Side-chain swaps in a nanobody against a CSD domain-containing protein

The target is a CSD domain-containing protein.

Target sequence: MKGTVKWFNKDKGFGFIAPDEGGKDIYVHRTNVDAPDNALHDGQRVQFETAEGRKGPEAKNVRPA

Starting nanobody, numbered sequentially: EVQLVESGGGLVQPGGSLTLSCAASGFSDDIIMMAWYRQAPGKKRELVAGIILGVYTKYMDSVKGRFTISRDNAKNSVYLQMNSLRAEDTAVYYCATSTRILGAEMREEDFDLWGQGTLVTVSS

Predicted complex (target, then binder):
Amino acid sequence: MKGTVKWFNKDKGFGFIAPDEGGKDIYVHRTNVDAPDNALHDGQRVQFETAEGRKGPEAKNVRPA
Amino acid sequence: EVQLVESGGGLVQPGGSLTLSCAASGFSDDIIMMAWYRQAPGKKRELVAGIILGVYTKYMDSVKGRFTISRDNAKNSVYLQMNSLRAEDTAVYYCATSTRILGAEMREEDFDLWGQGTLVTVSS
């Protein structure tokens, strides 16, 4: 699925993605980011998969679109 | 037993300061989201400030620059430092927590446990 990075903090290693399909923003941890420096930028277009974990919905395999 | 213990409410003059505290105990999972809400008489309960993973913070516009949320992970406690208090800040303040991340919006339905509330009165 595709979305836009709402914000991402490189020092803290997490952020949120707004899905194109709508709904709630999706949490993303840097360990699931396949991009330079395991980092994303605010407003960046991405593709990703979702997974349901113990701590709620999470984006996996996040990479530039 | 899971508990939220709130403290720090009271009567304060306009321009004054208060620090609200909320201590969480009895949780078997890590608390990930913590927030302060408030409800003034005749109004809807509204998010004042929230914190996710101890670092992402969100504030309602009217308190930005005056209130600061912070978290002590070692004590599972969240604090709300309230400065430059105004009459419109008068409300019952509620602590809320969740062990899940259900979005950056921090809506009321995203929180699992709520405190009993502590009254803050800004007057005279």

All structures and binding effects here are computed predictions, with no experimental measurement behind them.

The first design swaps Leu102→Phe and Arg107→Glu in the binder's CDR3, and predicted affinity is higher. Leu102 only grazes target Lys24 and Pro57, whereas Phe102 rests on Pro57 and makes a backbone hydrogen bond to Lys24. Arg107 puts a positive charge near that lysine, while Glu107 forms a salt bridge with it. Ring packing and charge pairing could both contribute. This design becomes the parent, the best so far, on which further swaps are made.

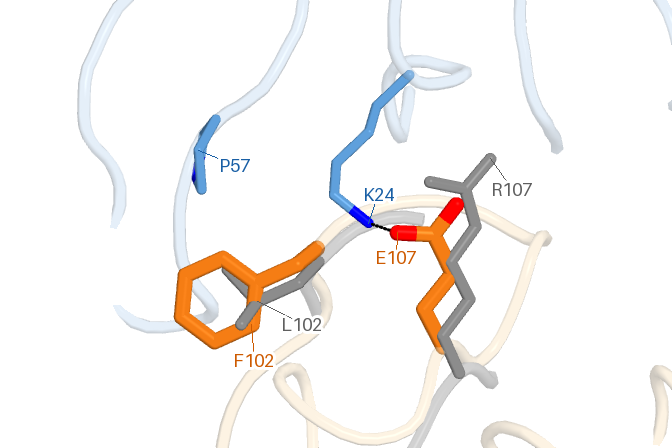
Leu102→Phe and Arg107→Glu beside target Lys24 and Pro57, with old side chains gray, new ones orange and target residues blue. Each close-up shows one of several predicted models, with close polar atoms joined by dashes; some don't hold up in repeat predictions, and the text doesn't count them.

Val55→Glu in CDR2, together with Phe102→Lys, is predicted to be harmful. Glu55 gains a salt bridge to target Lys12 but gives up valine's contact with Trp7, and Lys102 loses both the Pro57 packing and the hydrogen bond to Lys24. The new charge pair apparently cannot repay those losses, so the parent stays.

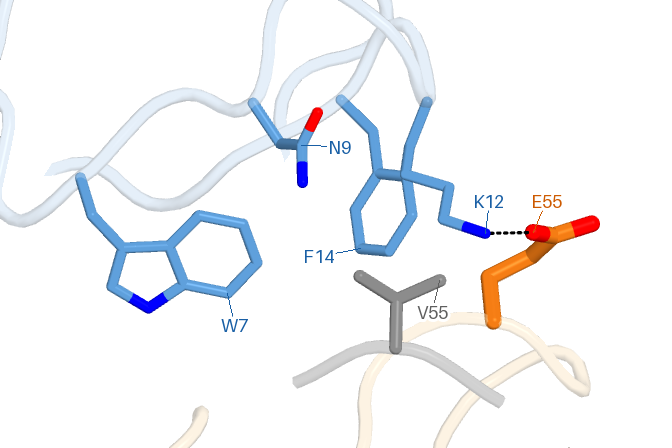
Val55→Glu among target Trp7, Asn9, Lys12 and Phe14.

Pairing Val55→Leu with Asp110→Glu in CDR3 is computed to be strongly unfavorable, leaving no reliable model of the complex. In the parent, Val55 fits against target Trp7, Lys12 and Phe14, and Asp110 pairs with target Lys24. Both swaps preserve chemistry but add length, so at least one site may be sensitive to size.

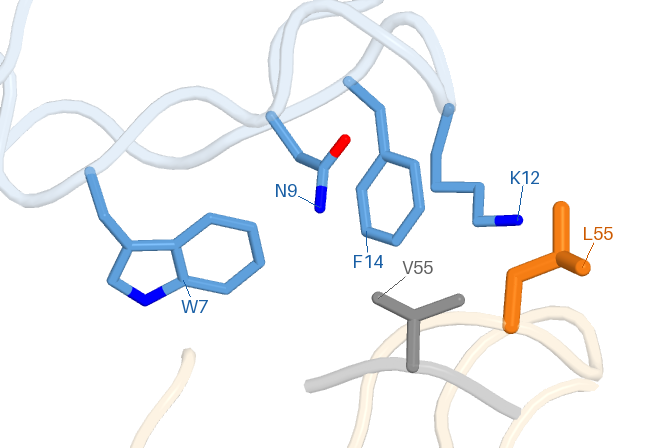
Val55→Leu near target Trp7, Asn9, Lys12 and Phe14.

With Phe102→Arg and Glu107→Lys, predicted affinity is much lower, and the binder's placement becomes uncertain. The swaps remove the ring on target Pro57 and an acid paired with target Lys24. Both also bring positive charge toward that lysine, making repulsion a plausible cause.

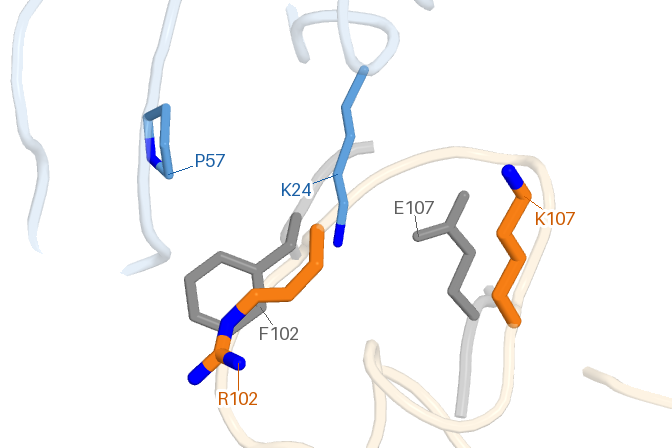
Phe102→Arg and Glu107→Lys with target Lys24 and Pro57.

Leu53→Met in CDR2 and Ala104→Pro in CDR3 are computed to be unfavorable together. Met53 still lies against target Phe14, and Pro104 keeps alanine's contacts with target Phe16 and Asp25. The contacts explain little, although binder Glu105 stops packing against Asp25, perhaps because proline constrains the loop.

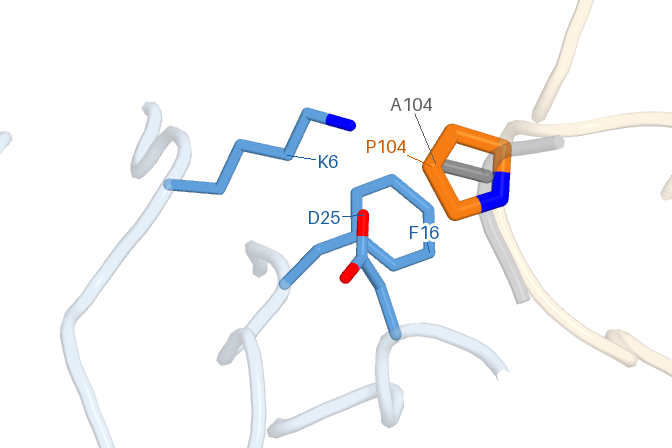
Ala104→Pro beside target Lys6, Phe16 and Asp25.

The next design combines Val55→Pro with Gly103→Glu in CDR3 and is predicted to be very harmful. No dependable binding mode emerges. Proline could distort the loop where valine meets target Trp7 and Phe14. Gly103 only skims target Phe16 and Asp25, so glutamate would add bulk and negative charge beside an acid.

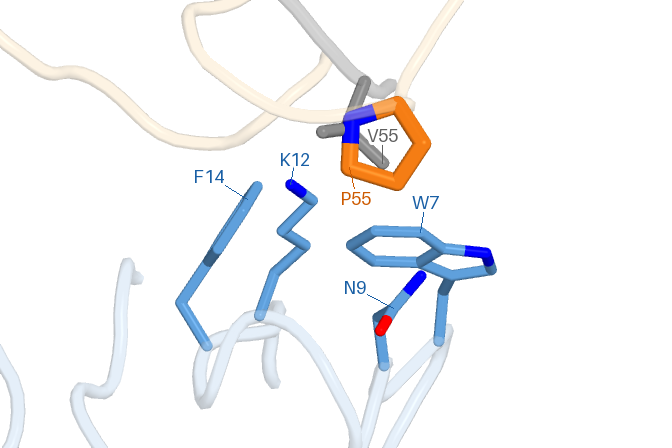
Val55→Pro, overlaid on the parent's pose, with target Trp7, Lys12 and Phe14.

Tyr56→Leu in CDR2, with Arg100→Gly and Ala104→Val in CDR3, gives far lower predicted affinity and no trustworthy complex. In the parent, Tyr56 lies against target Trp7 and Phe16, while Arg100 pairs with target Glu52 and leans on Lys55. Losing those large side chains could cost packing, and valine could crowd alanine's spot by Phe16, but the effects cannot be separated.

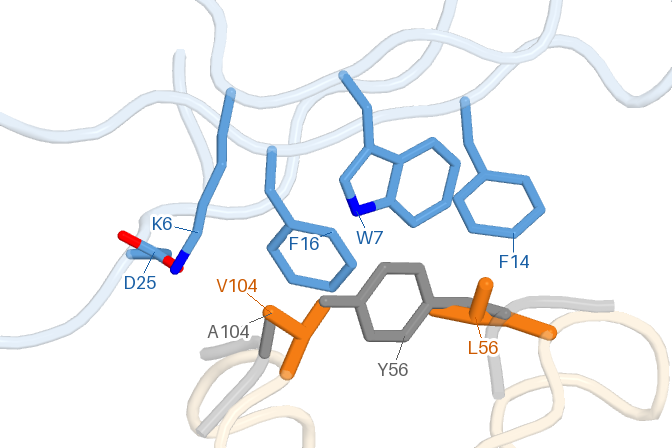
Ala104→Val and Tyr56→Leu with target Trp7, Phe14, Phe16 and Asp25.

Swapping Ile101→Gln and Phe102→Glu in CDR3 is computed to be highly unfavorable, and the docking is unresolved. Ile101 normally covers target Phe16 and Tyr27 while its backbone hydrogen-bonds to that of target Lys55. Polar replacements probably suit these rings, and the Pro57 surface under Phe102, poorly.

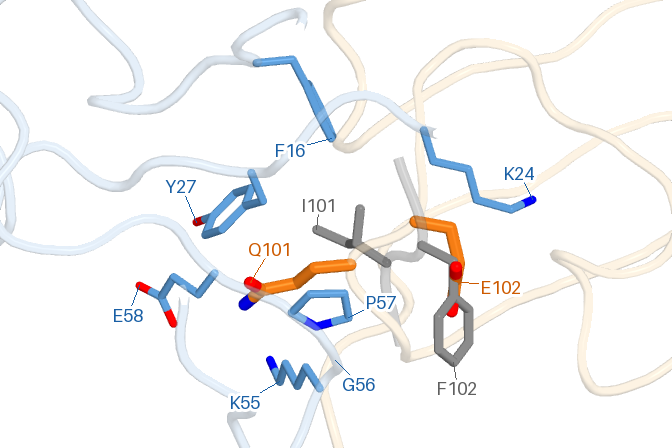
Ile101→Gln and Phe102→Glu near target Phe16, Tyr27, Lys55 and Pro57.

For Arg100→Lys with Asp110→Asn, predicted affinity is much lower, with no credible bound arrangement. Lysine keeps the charge facing target Glu52 but lacks arginine's flat end group, which may matter for packing near target Lys55. Neutral asparagine cannot keep the salt bridge from Asp110 to target Lys24. Either change could be responsible.

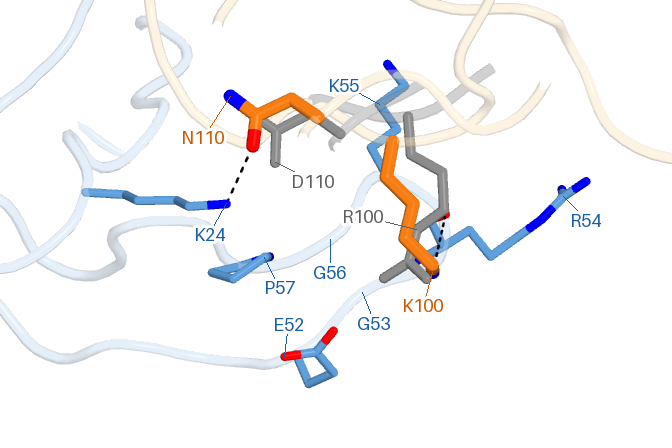
Arg100→Lys and Asp110→Asn with target Lys24, Glu52 and Lys55.

Arg100→Asn, Phe102→Arg and Ala104→Phe are jointly predicted to be very harmful. The binder cannot be placed reliably, so the clues come from the parent. Asparagine offers target Lys55 less surface, arginine brings like charge toward target Lys24, and phenylalanine may overfill the space beside target Phe16 and Asp25.

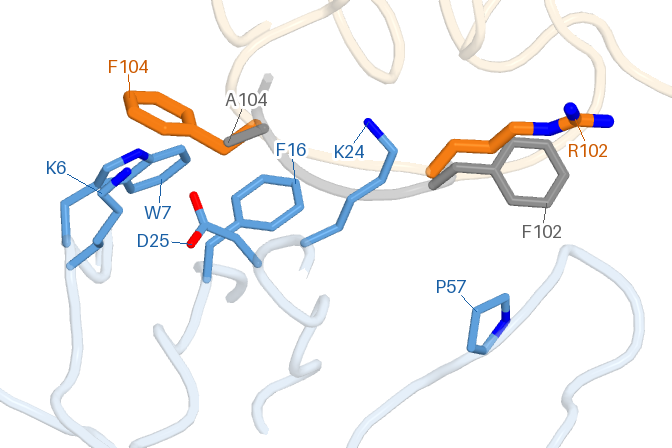
Ala104→Phe and Phe102→Arg among target Phe16, Lys24, Asp25 and Pro57.

A design carrying Leu53→Trp, Ile101→Glu and, also in CDR3, Glu105→Ile is computed to be strongly unfavorable, with no settled pose. Tryptophan may be too large where leucine meets target Phe14, and Glu101 would put a charge against target Phe16 and Tyr27. Isoleucine also cannot reproduce the hydrogen bond from Glu105 to the backbone of target Asp25.

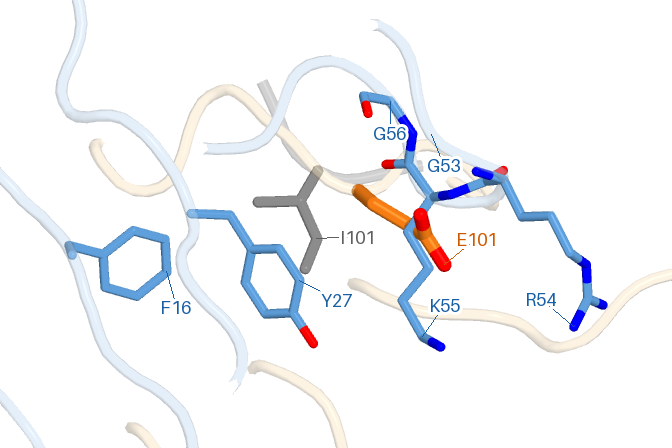
Ile101→Glu, overlaid on the parent's pose, with target Phe16, Tyr27 and Lys55.

Ile32→Leu in CDR1, combined with Arg100→Phe, is predicted to be helpful. Leu32 keeps isoleucine's contact with target Lys55. Phe100 gives up the salt bridge to target Glu52 but lies across Gly56 as well as Lys55, and binder Ala104 now reaches target Lys6. That bridge is evidently dispensable here, perhaps because a flat ring fits well over lysine's hydrocarbon stem and glycine's exposed backbone. Both swaps pass into the new parent.

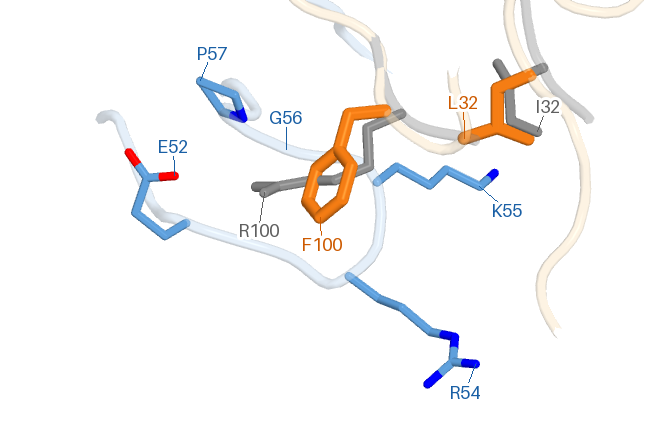
Arg100→Phe and Ile32→Leu beside target Glu52, Lys55 and Gly56.

With Asp29→Tyr in CDR1 and Gly103→Gln, predicted affinity is far lower and the complex is poorly defined. Asp29 only brushes target Arg54, as Gly103 does target Phe16 and Asp25, so lost contacts hardly explain it. The loop may need glycine's small size or flexibility, though neither swap at 103 is tested alone.

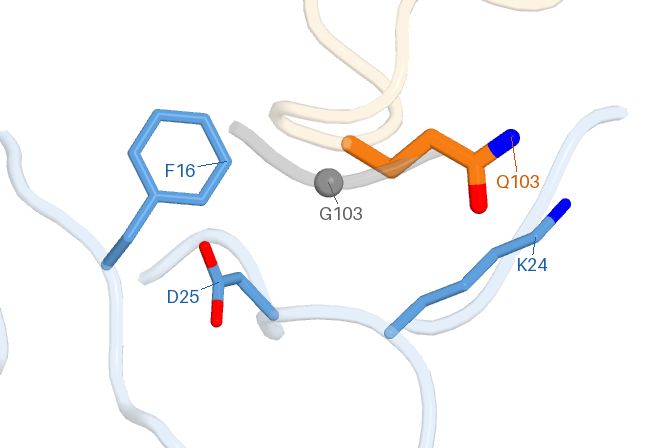
Gly103→Gln near target Phe16, Lys24 and Asp25.

The combination of Ile101→Val, Phe102→Val and Glu105→Asp is predicted to be very harmful, and no convincing pose remains. Each side chain gets smaller. The valines may fall short of target Phe16, Tyr27 and Pro57, which would mean that reach matters along with hydrophobicity. Aspartate may also alter the contact with target Asp25.

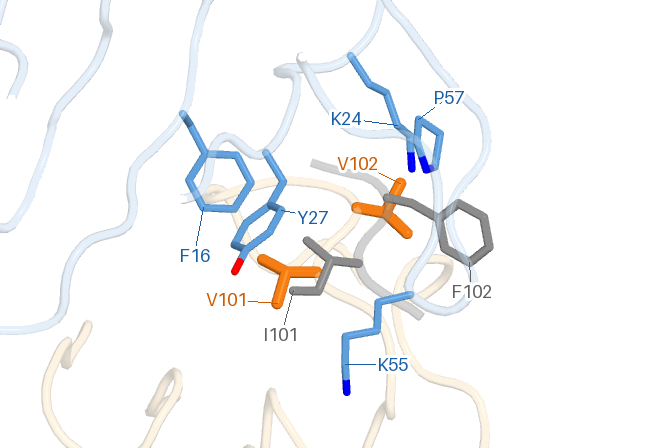
Ile101→Val and Phe102→Val with target Phe16, Tyr27 and Pro57.

Phe102→Tyr, Glu105→Asp and Glu108→Ala, all in CDR3, are computed to be favorable as a set. Tyr102 keeps a ring on target Pro57, though the hydrogen bond to Lys24 goes. Asp105 trades glutamate's packing and its hydrogen bond to target Asp25 for a salt bridge with target Lys6, while staying near Asp25's like charge. Position 108 has no stable contact either way, but binder Glu109 now pairs with Lys24. The new charge pairs may explain the gain, and this design becomes the parent. Since it includes Asp105, the valines look the likelier problem in the previous design.

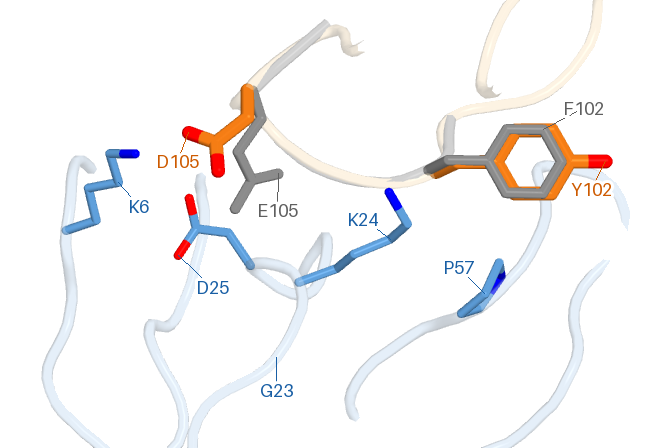
Glu105→Asp and Phe102→Tyr beside target Lys6, Lys24, Asp25 and Pro57.

After Tyr56→Gln and Phe100→His, predicted affinity is much lower. Gln56 still meets target Trp7 and Phe14 and adds a hydrogen bond to Asn9, but loses Phe16. His100 keeps target Lys55 but loses Gly56. Binder Val55 also slips off Trp7, and Ala104 off target Lys6. The added hydrogen bond seems a poor exchange for that packing, and the parent is kept.

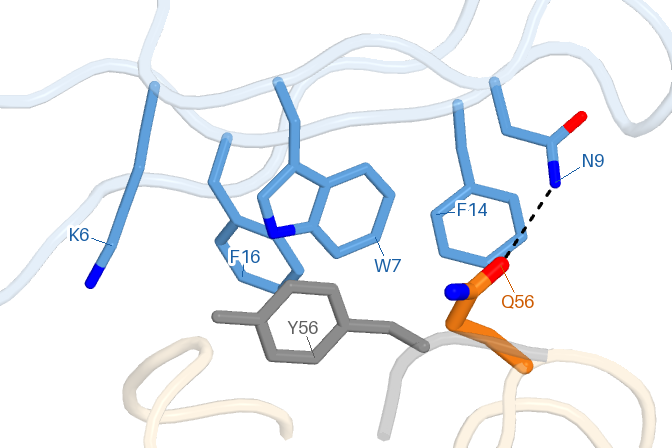
Tyr56→Gln among target Trp7, Asn9, Phe14 and Phe16.

Ile31→Phe in CDR1, together with Thr99→Arg in CDR3, is predicted to be helpful, and both swaps are kept. Neither position holds a lasting contact with the target before or after, so the contacts do not explain the gain. An effect on loop shape is possible but speculative.

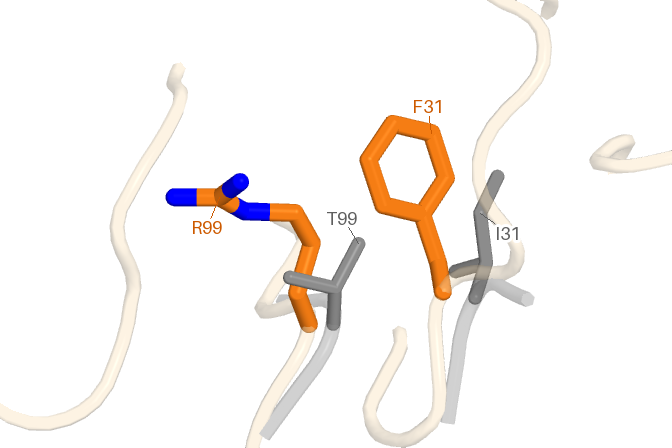
Ile31→Phe and Thr99→Arg, with no target residue close enough to be drawn.

That design is the best overall, with a confidently modelled interface and far higher predicted affinity than the start. It carries Ile31→Phe, Ile32→Leu, Thr99→Arg, Arg100→Phe, Leu102→Tyr, Glu105→Asp, Arg107→Glu and Glu108→Ala.

Final sequence: EVQLVESGGGLVQPGGSLTLSCAASGFSDDFLMMAWYRQAPGKKRELVAGIILGVYTKYMDSVKGRFTISRDNAKNSVYLQMNSLRAEDTAVYYCATSRFIYGADMEAEDFDLWGQGTLVTVSS

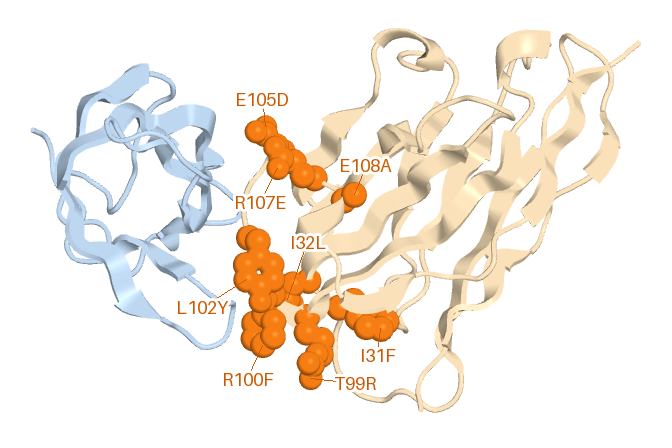
The whole final complex, with the target pale blue, the binder pale orange and side chains that differ from the start as orange spheres.

The predictions favor a binder that covers the target's aromatic strand residues, Trp7, Phe14, Phe16 and Tyr27, with closely fitting, largely nonpolar side chains. Binder Ile52, Leu53, Val55, Tyr56, Ile101 and a small Ala104 do that job, and Ile101 adds a backbone hydrogen bond to target Lys55. Alongside, they favor binder Leu32 against Lys55, Phe100 over target Lys55 and Gly56, and phenylalanine or tyrosine at 102 on target Pro57. Acids are preferred at binder 107, 109 and 110, facing target Lys24, and at 105, facing target Lys6.

The predictions argue against positive charge near target Lys24, polar or shorter replacements at binder 56 and 101, added bulk at 103 and 104, and trading packing for an isolated polar contact. Every design changes several residues at once, so these preferences for individual positions remain inferences.